Interviewer: A methionine on a helix of our target, an AHH domain-containing protein, sits amid leucines and phenylalanines from a two-helix minibinder.

The target sequence is: MFVEKHHPTTKLANNLTAAGEPKPTKNHEPHHIIPGSGRFRKAEMRAARLNLHMHKIGINAPVNGVWLTNYAKHTDFNWEAPKSPAHRSIHTFNYETWISSKFSKGIPSKQHFEANLLRVKMELKSGTYPKEVLEAKNEVWKG

The binder starts as: QSDSYKDLSPEEKEERKRRFLKSLRKFLDQFAEAMEALGDSPGFSDFDKAFLKNILDFIDKNQ

Backbone model:
Amino acid sequence: MFVEKHHPTTKLANNLTAAGEPKPTKNHEPHHIIPGSGRFRKAEMRAARLNLHMHKIGINAPVNGVWLTNYAKHTDFNWEAPKSPAHRSIHTFNYETWISSKFSKGIPSKQHFEANLLRVKMELKSGTYPKEVLEAKNEVWKG
Amino acid sequence: QSDSYKDLSPEEKEERKRRFLKSLRKFLDQFAEAMEALGDSPGFSDFDKAFLKNILDFIDKNQ
Repeated sequence: MFVEKHHPTTKLANNLTAAGEPKPTKNHEPHHIIPGSGRFRKAEMRAARLNLHMHKIGINAPVNGVWLTNYAKHTDFNWEAPKSPAHRSIHTFNYETWISSKFSKGIPSKQHFEANLLRVKMELKSGTYPKEVLEAKNEVWKG
Repeated sequence: QSDSYKDLSPEEKEERKRRFLKSLRKFLDQFAEAMEALGDSPGFSDFDKAFLKNILDFIDKNQ
């Protein structure tokens, strides 16, 4: 079986493509920024998903999606700049801390919420997300 | 036949890099417009301004 709880769906992939973000290579998978289920901070991930719905943003909306390589050995670049993370490596305890810091608290407007989704998307695409995300579980780090 | 980045010709590698940076700049422009539309709203901080600078620096370094 190849389906995971947070495994990207055909809907997210189709929505990204329709929004002008086609799949870059066959070695890319669509990644939900706010995941479809929580692994570690379940209450916080549920709150983030509730905030999505309160702003009328679907879990499979393009603003909540980003293309990542499937495995760490498949990257978008081969130069000295930081690389974007692999989809199958990114969903750590610290990832959920990071997502919670931006999306699980009350956000006053849809515009602010979407701006934060764009920020996270850009950090994932460029490899400029906080280094703690891929490190060992850190219970004192706040995201 | 091969989909690995390492098997691409130098020209294909450069075109991929160019497309990636163009895409990233597109989203950076969207973010900057959202920030301008929000003005000095309490949703944004010095951290968000530093984030914008870091992404701009990343793009400039990789062009």

How should I read each step?

Designer: All structures and changes in binding are computed predictions, with nothing measured at the bench. Each step mutates the parent sequence, meaning the best binder so far, and only improvements carry forward. Residues numbered above 63, including that methionine, Met122, are the target's; lower numbers are the binder's unless stated otherwise.

Interviewer: We begin in the first helix, with phenylalanine 27 to aspartate and leucine 28 to alanine.

Designer: Both originally touch Met122, and Phe27 also meets the target's Glu21, Leu118, Lys121 and Lys125. Predicted affinity increases greatly, and this becomes the parent sequence. Asp27 forms a salt bridge with Lys125, which probably outweighs repulsion from target Glu21. Ala28 only grazes Met122, while Ser23 gains a hydrogen bond to Lys125. Either mutation could contribute.

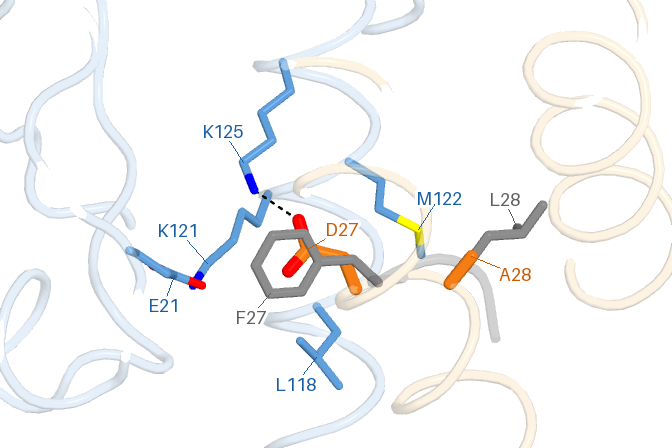
Phenylalanine 27 to aspartate and leucine 28 to alanine near Met122 and Lys125, with old side chains gray, new ones orange and target residues blue. Throughout, dashed lines are the polar contacts of just the one model drawn; the text goes by what most predictions agree on, which may be fewer bonds.

Interviewer: What about alanine 34 to isoleucine and, in the second helix, phenylalanine 47 to leucine?

Designer: Ala34 hardly reaches Gln111 and Ala115, and Phe47 skims Arg119. The modelled interaction gets stronger, so both stay. Ile34 rests against Gln111, Glu114 and Ala115, plausibly filling space that alanine leaves empty. Leu47 remains marginal.

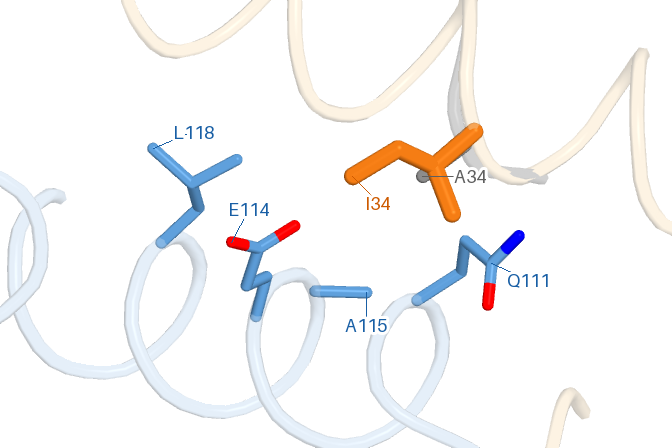
Alanine 34 to isoleucine beside Gln111, Glu114 and Ala115.

Interviewer: And aspartate 48 to glutamine with phenylalanine 51 to asparagine?

Designer: On the second helix, Asp48 pairs with Arg119, while Phe51 covers Arg119, Met122 and Glu123. Predicted affinity decreases sharply. Both replacements make only glancing contact, so the cost likely reflects losing a salt bridge and a broad nonpolar surface together.

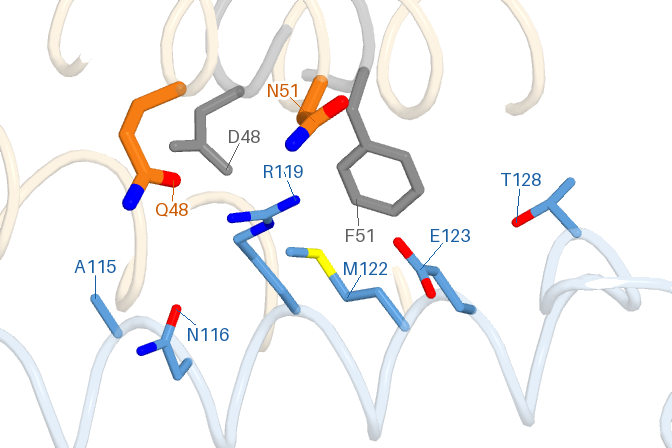
Aspartate 48 to glutamine and phenylalanine 51 to asparagine around Arg119 and Met122.

Interviewer: Lysine 26 to glutamine, together with serine 41 to alanine?

Designer: Lys26 hydrogen-bonds to the backbone of target Ala19, and Ser41, in the loop between the helices, to His112. Predicted affinity holds about level. Both bonds disappear, suggesting they add little, perhaps because water is an equally good partner.

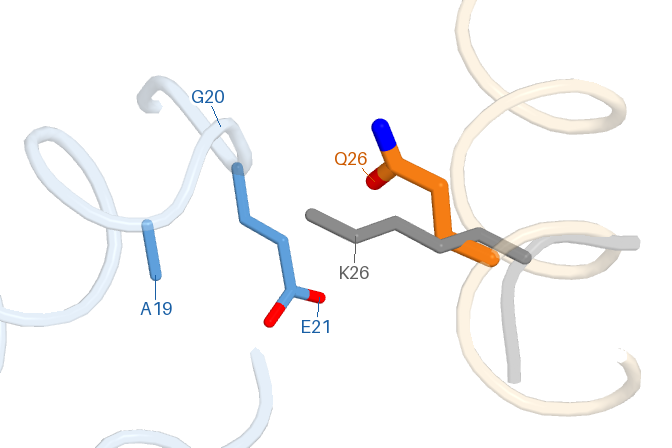
Lysine 26 to glutamine near the target's Ala19, Gly20 and Glu21.

Interviewer: How do glutamine 30 to isoleucine and proline 42 to serine fare?

Designer: Gln30 lies against Leu118, and the backbone of Pro42 hydrogen-bonds to His112. The modelled interaction is essentially unchanged. Both contacts survive, and a backbone bond need not depend on a particular side chain.

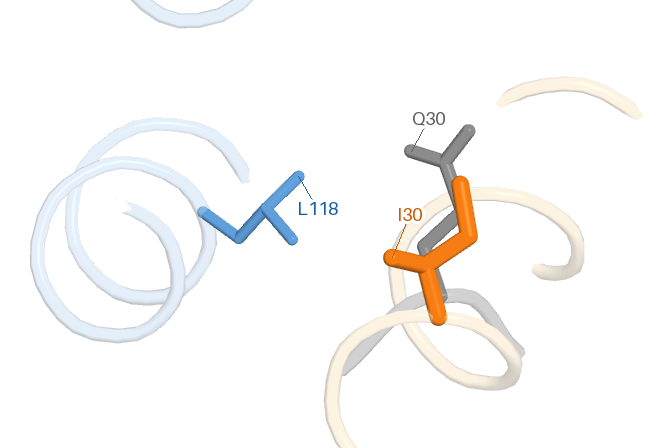
Glutamine 30 to isoleucine beside Leu118.

Interviewer: Take aspartate 27 to glutamine with phenylalanine 58 to valine.

Designer: Asp27 holds the Lys125 salt bridge, and Phe58, late in the second helix, touches Ala81. Predicted affinity decreases. Gln27 hydrogen-bonds to the target's Glu21 and Lys125, while Val58 has no lasting contact. Neutral bonds may not replace the charge pair, though losing the ring could also matter.

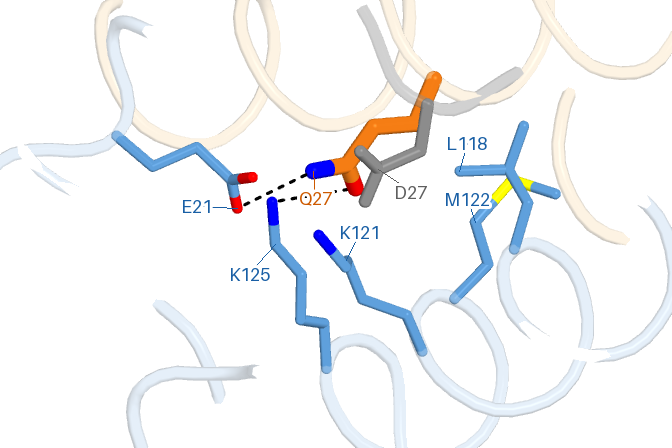
Aspartate 27 to glutamine near the target's Glu21 and Lys125.

Interviewer: Suppose we combine tyrosine 5 to aspartate, aspartate 27 to glutamine, phenylalanine 31 to methionine and leucine 38 to aspartate.

Designer: Tyr5, in the opening loop, meets Asp76, Phe77 and Trp79. Along the first helix, Asp27 pairs with Lys125, Phe31 covers Ala115, Leu118 and Met122, and Leu38 touches Gln111 and His112. The modelled interaction gets weaker. Met31 still fits against the target helix, but the salt bridge goes, Asp5 keeps only Phe77, and Asp38 scarcely reaches His112. Any of those losses might be responsible.

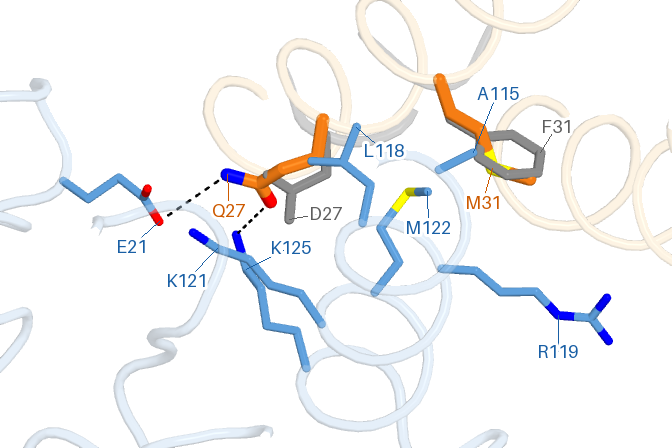
Aspartate 27 to glutamine and phenylalanine 31 to methionine near Leu118, Met122 and Lys125.

Interviewer: What follows from phenylalanine 20 to glutamine and glycine 43 to arginine?

Designer: Phe20, in the first helix, leans on Lys125, and Gly43, in the connecting loop, brushes His112. Here predicted affinity decreases. Gln20 shifts to Phe77 and Asn78, and Arg43 lies against His112. Removing the ring from the lysine's hydrocarbon stem may cost more than arginine returns.

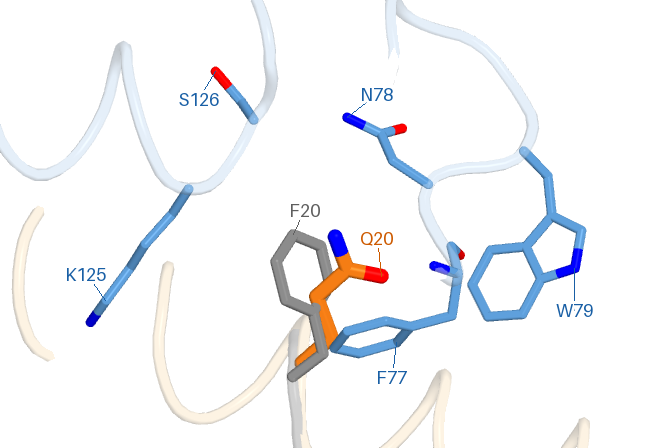
Phenylalanine 20 to glutamine among Phe77, Asn78 and Lys125.

Interviewer: And alanine 28 to serine with phenylalanine 31 to tryptophan?

Designer: Ala28 grazes Met122, while Phe31 sits on Ala115, Leu118 and Met122. The result is a weaker modelled interaction. Trp31 adds Arg119 and a hydrogen bond to the Ala115 backbone, but Ile34 and Phe44 lose Ala115. The larger ring seems to crowd out its neighbours.

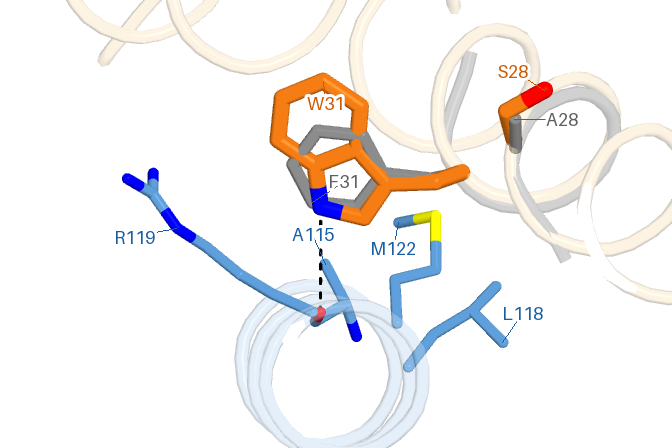
Alanine 28 to serine and phenylalanine 31 to tryptophan near Ala115 and Met122.

Interviewer: Leucine 47 to lysine, plus phenylalanine 51 to glutamine?

Designer: Leu47 skims Arg119, and Phe51 spans Arg119, Met122 and Glu123. The modelled interaction gets much weaker. Gln51 keeps only Glu123, adding a hydrogen bond, and Lys47 finds no stable partner. Asp48 is unmutated this time, which points toward the lost ring, although a positive charge near Arg119 may also hurt.

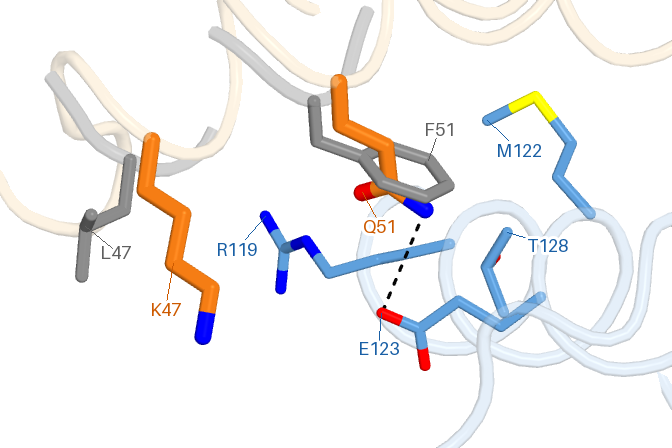
Leucine 47 to lysine and phenylalanine 51 to glutamine near Arg119 and Glu123.

Interviewer: What happens with tyrosine 5 to tryptophan and leucine 52 to valine?

Designer: Tyr5 contacts Asp76, Phe77 and Trp79, whereas Leu52, in the second helix, has no consistent target contact. Predicted affinity decreases. Trp5 loses Asp76, though Asn62 gains Trp79, so contacts explain little. Valine's poorer fit to helices might contribute.

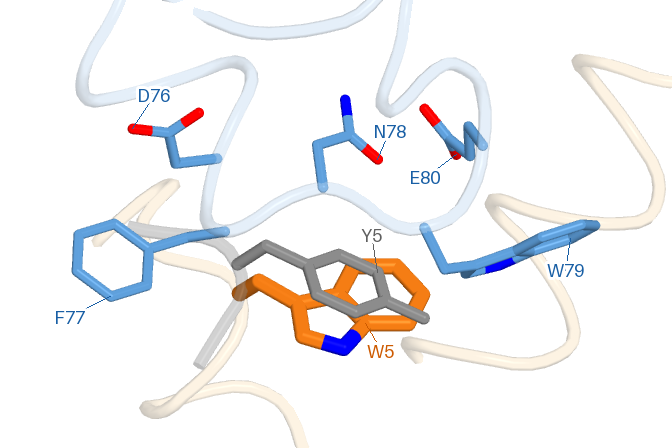
Tyrosine 5 to tryptophan beside Asp76, Phe77 and Trp79.

Interviewer: And phenylalanine 20 to glutamine, now with glycine 43 to tyrosine?

Designer: Again Phe20 starts on Lys125, with Gly43 just reaching His112. Predicted affinity stays about the same. Gln20 makes only faint contacts, while Tyr43 settles against Pro108 and His112, possibly offsetting the loss of Phe20.

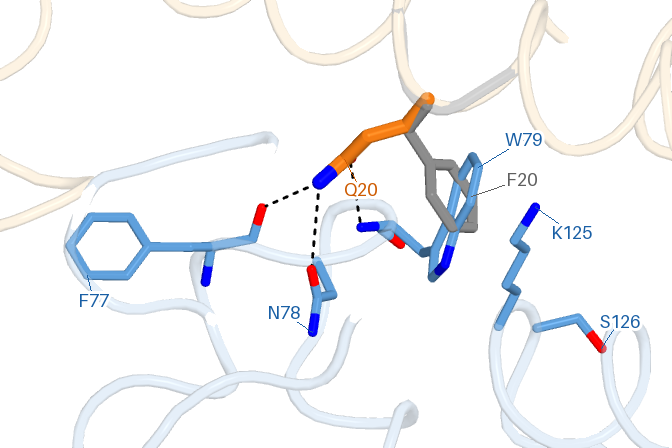
Phenylalanine 20 to glutamine near Phe77, Trp79 and Lys125.

Interviewer: Consider phenylalanine 31 to methionine, glycine 43 to tyrosine, leucine 47 to serine and isoleucine 55 to methionine.

Designer: Phe31 covers Ala115, Leu118 and Met122. The others touch lightly: Gly43 at His112, Leu47 at Arg119, and Ile55, on the second helix, at Met122 and Ser126. Predicted affinity increases, and all four enter the parent sequence. Met31 meets Leu118, Arg119 and Met122, Met55 also reaches Met122, Tyr43 rests on Pro108, and Ser47 hydrogen-bonds to Arg119. Flexible methionines may mould around Met122, but no single mutation can take the credit.

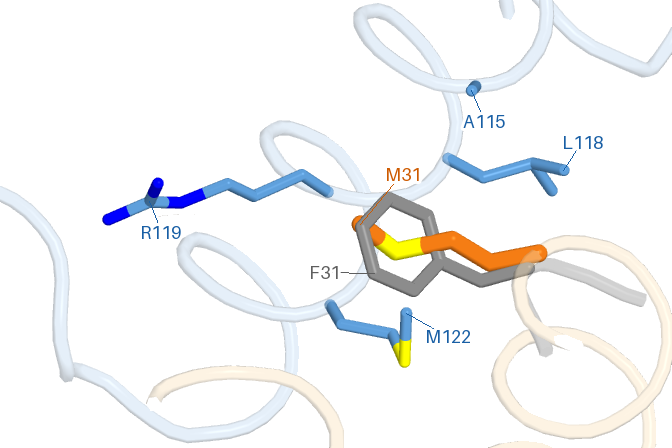
Phenylalanine 31 to methionine among Leu118, Arg119 and Met122.

Interviewer: How about serine 4 to lysine, tyrosine 5 to arginine, phenylalanine 20 to tyrosine and glutamine 30 to methionine?

Designer: Ser4 and the Tyr5 backbone now hydrogen-bond to Asp76, Phe20 touches Phe77, Trp79 and Lys125, and Gln30 meets Leu118. The modelled interaction hardly changes. The Asp76 bonds vanish, Met30 retains Leu118, and Tyr20 hydrogen-bonds to the Lys125 backbone. Gains and losses may cancel.

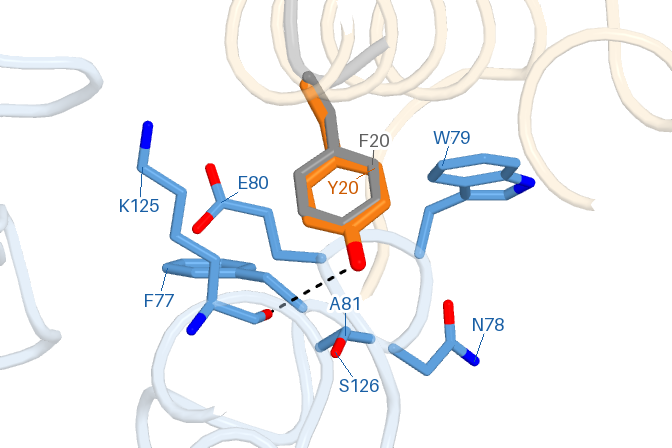
Phenylalanine 20 to tyrosine near Trp79, Ala81 and Lys125.

Interviewer: Then glutamine 1 to glutamate, serine 23 to aspartate, methionine 31 to tryptophan and serine 41 to histidine?

Designer: Hydrogen bonds link the Gln1 backbone to target Lys26, Ser23 to Lys125, and Ser41 to His112, while Met31 covers Leu118, Arg119 and Met122. The modelled interaction gets weaker. His41 keeps its bond, but Glu1 and Asp23 do not, and Trp31 trades Leu118 for Ala115. Lost bonds or tryptophan's bulk could explain it. Asp23 forms no salt bridge despite being near Lys125, so placement seems to matter alongside charge.

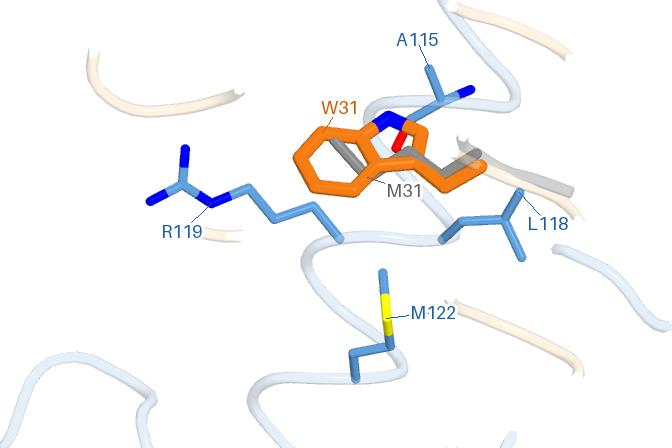
Methionine 31 to tryptophan among Ala115, Leu118 and Met122.

Interviewer: What of leucine 24 to glutamine, isoleucine 34 to glutamate, phenylalanine 51 to serine and asparagine 62 to phenylalanine?

Designer: Leu24 and Phe51 flank Met122, Ile34 touches Gln111, Glu114 and Ala115, and Asn62 meets Trp79. Predicted affinity decreases steeply. The binder cannot be placed reliably, so its new contacts are unknown. Making three nonpolar interface residues polar probably strips away too much of the core.

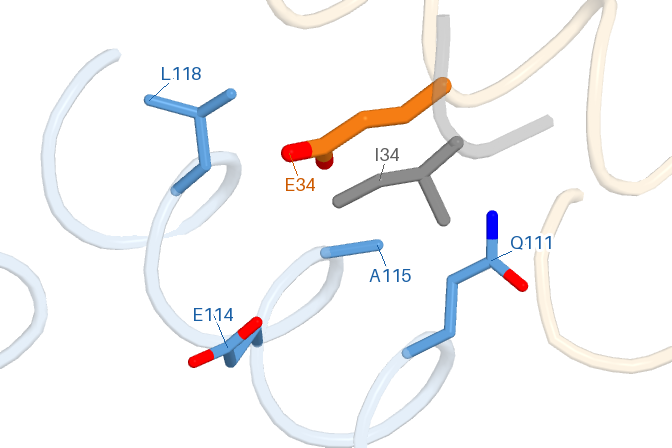
Isoleucine 34 to glutamate with Gln111, Glu114 and Ala115.

Interviewer: Aspartate 48 to glutamine, this time with phenylalanine 51 to histidine?

Designer: Asp48 pairs with Arg119, beside Phe51 on Arg119, Met122 and Glu123. The modelled interaction becomes far weaker. His51 retains those neighbours, while Gln48 exchanges the salt bridge for a hydrogen bond to Asn116. That suggests the charge matters, or that a smaller, more polar ring substitutes poorly, or both.

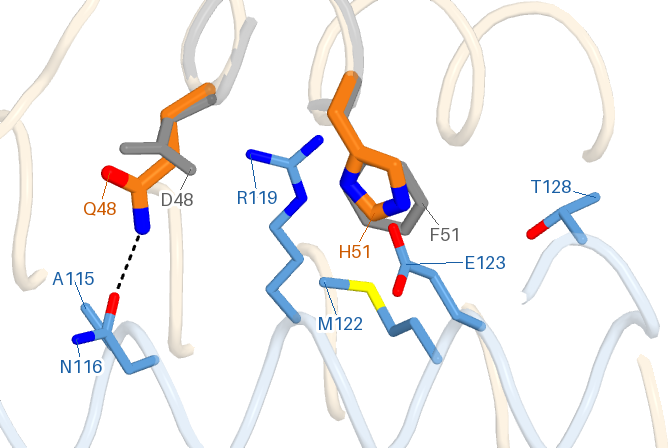
Aspartate 48 to glutamine and phenylalanine 51 to histidine near Asn116, Arg119 and Met122.

Interviewer: And leucine 24 to tryptophan with asparagine 62 to tryptophan?

Designer: Leu24, in the first helix, contacts Met122 and Lys125, and Asn62, ending the second, touches Trp79. Predicted affinity decreases. Trp24 leaves Met122 and lies on Ala81, Lys125 and Ser126, while Trp62 moves to Ala81. The rings may be too large for the original spaces.

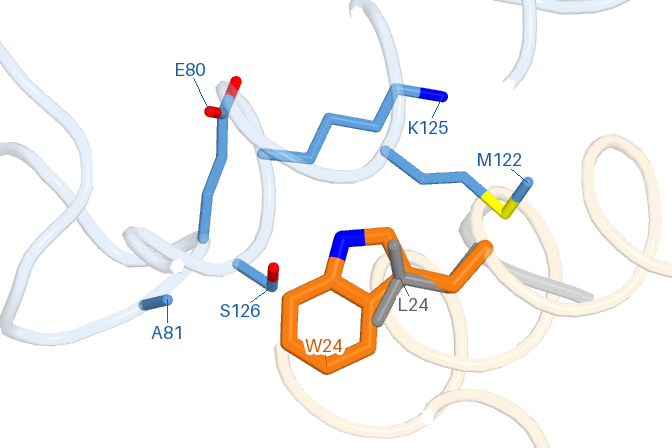
Leucine 24 to tryptophan near Ala81, Met122 and Lys125.

Interviewer: What do glutamine 30 to arginine and serine 47 to aspartate do?

Designer: Gln30 touches Leu118, and Ser47 hydrogen-bonds to Arg119. Predicted affinity is about unchanged. Arg30 forms a salt bridge with Glu114, and Asp47 another with Arg119. Their attraction may only repay the cost of drawing charges out of water.

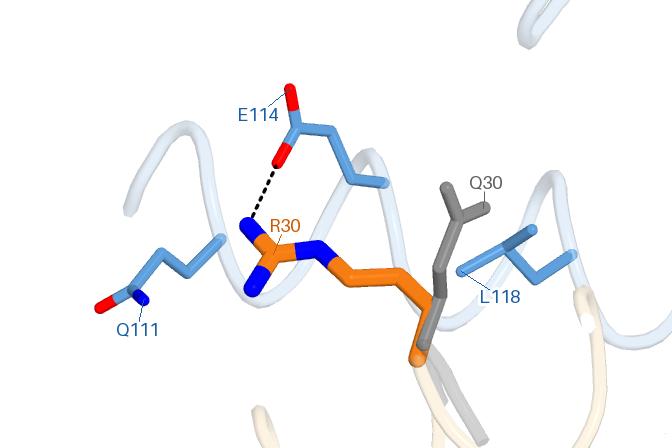
Glutamine 30 to arginine beside Glu114 and Leu118.

Interviewer: Which design ranks highest overall?

Designer: The parent sequence from step thirteen, with predicted affinity far above the start. It carries Asp27, Ala28, Met31, Ile34, Tyr43, Ser47 and Met55.

Its sequence is: QSDSYKDLSPEEKEERKRRFLKSLRKDADQMAEIMEALGDSPYFSDSDKAFLKNMLDFIDKNQ

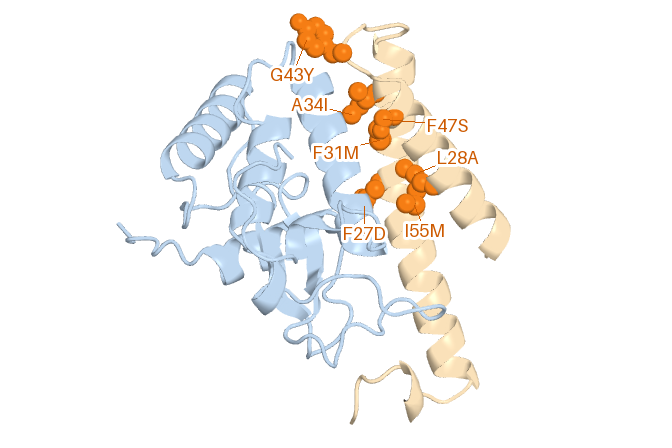
The whole final complex, with the target pale blue, the binder pale orange and side chains that differ from the start as orange spheres.

Interviewer: So what does this target want from a binder?

Designer: The predictions favor a nonpolar cluster around Met122, made of Leu24, Met31, Phe51 and Met55, with Ile34 extending it toward Ala115. They also favor acidic partners for the flanking positive charges: Asp27 for Lys125 and Asp48 for Arg119. Position 30 tolerates varied side chains, and position 47 accepts serine or aspartate.

Because mutations come in groups, individual roles remain inferences. Still, the predictions argue most strongly against polar replacements for Phe51, and also against neutralizing Asp27 or Asp48 and placing tryptophan at 24 or 31. They favor side chains that fit closely around Met122 over extra bulk or additional charge pairs.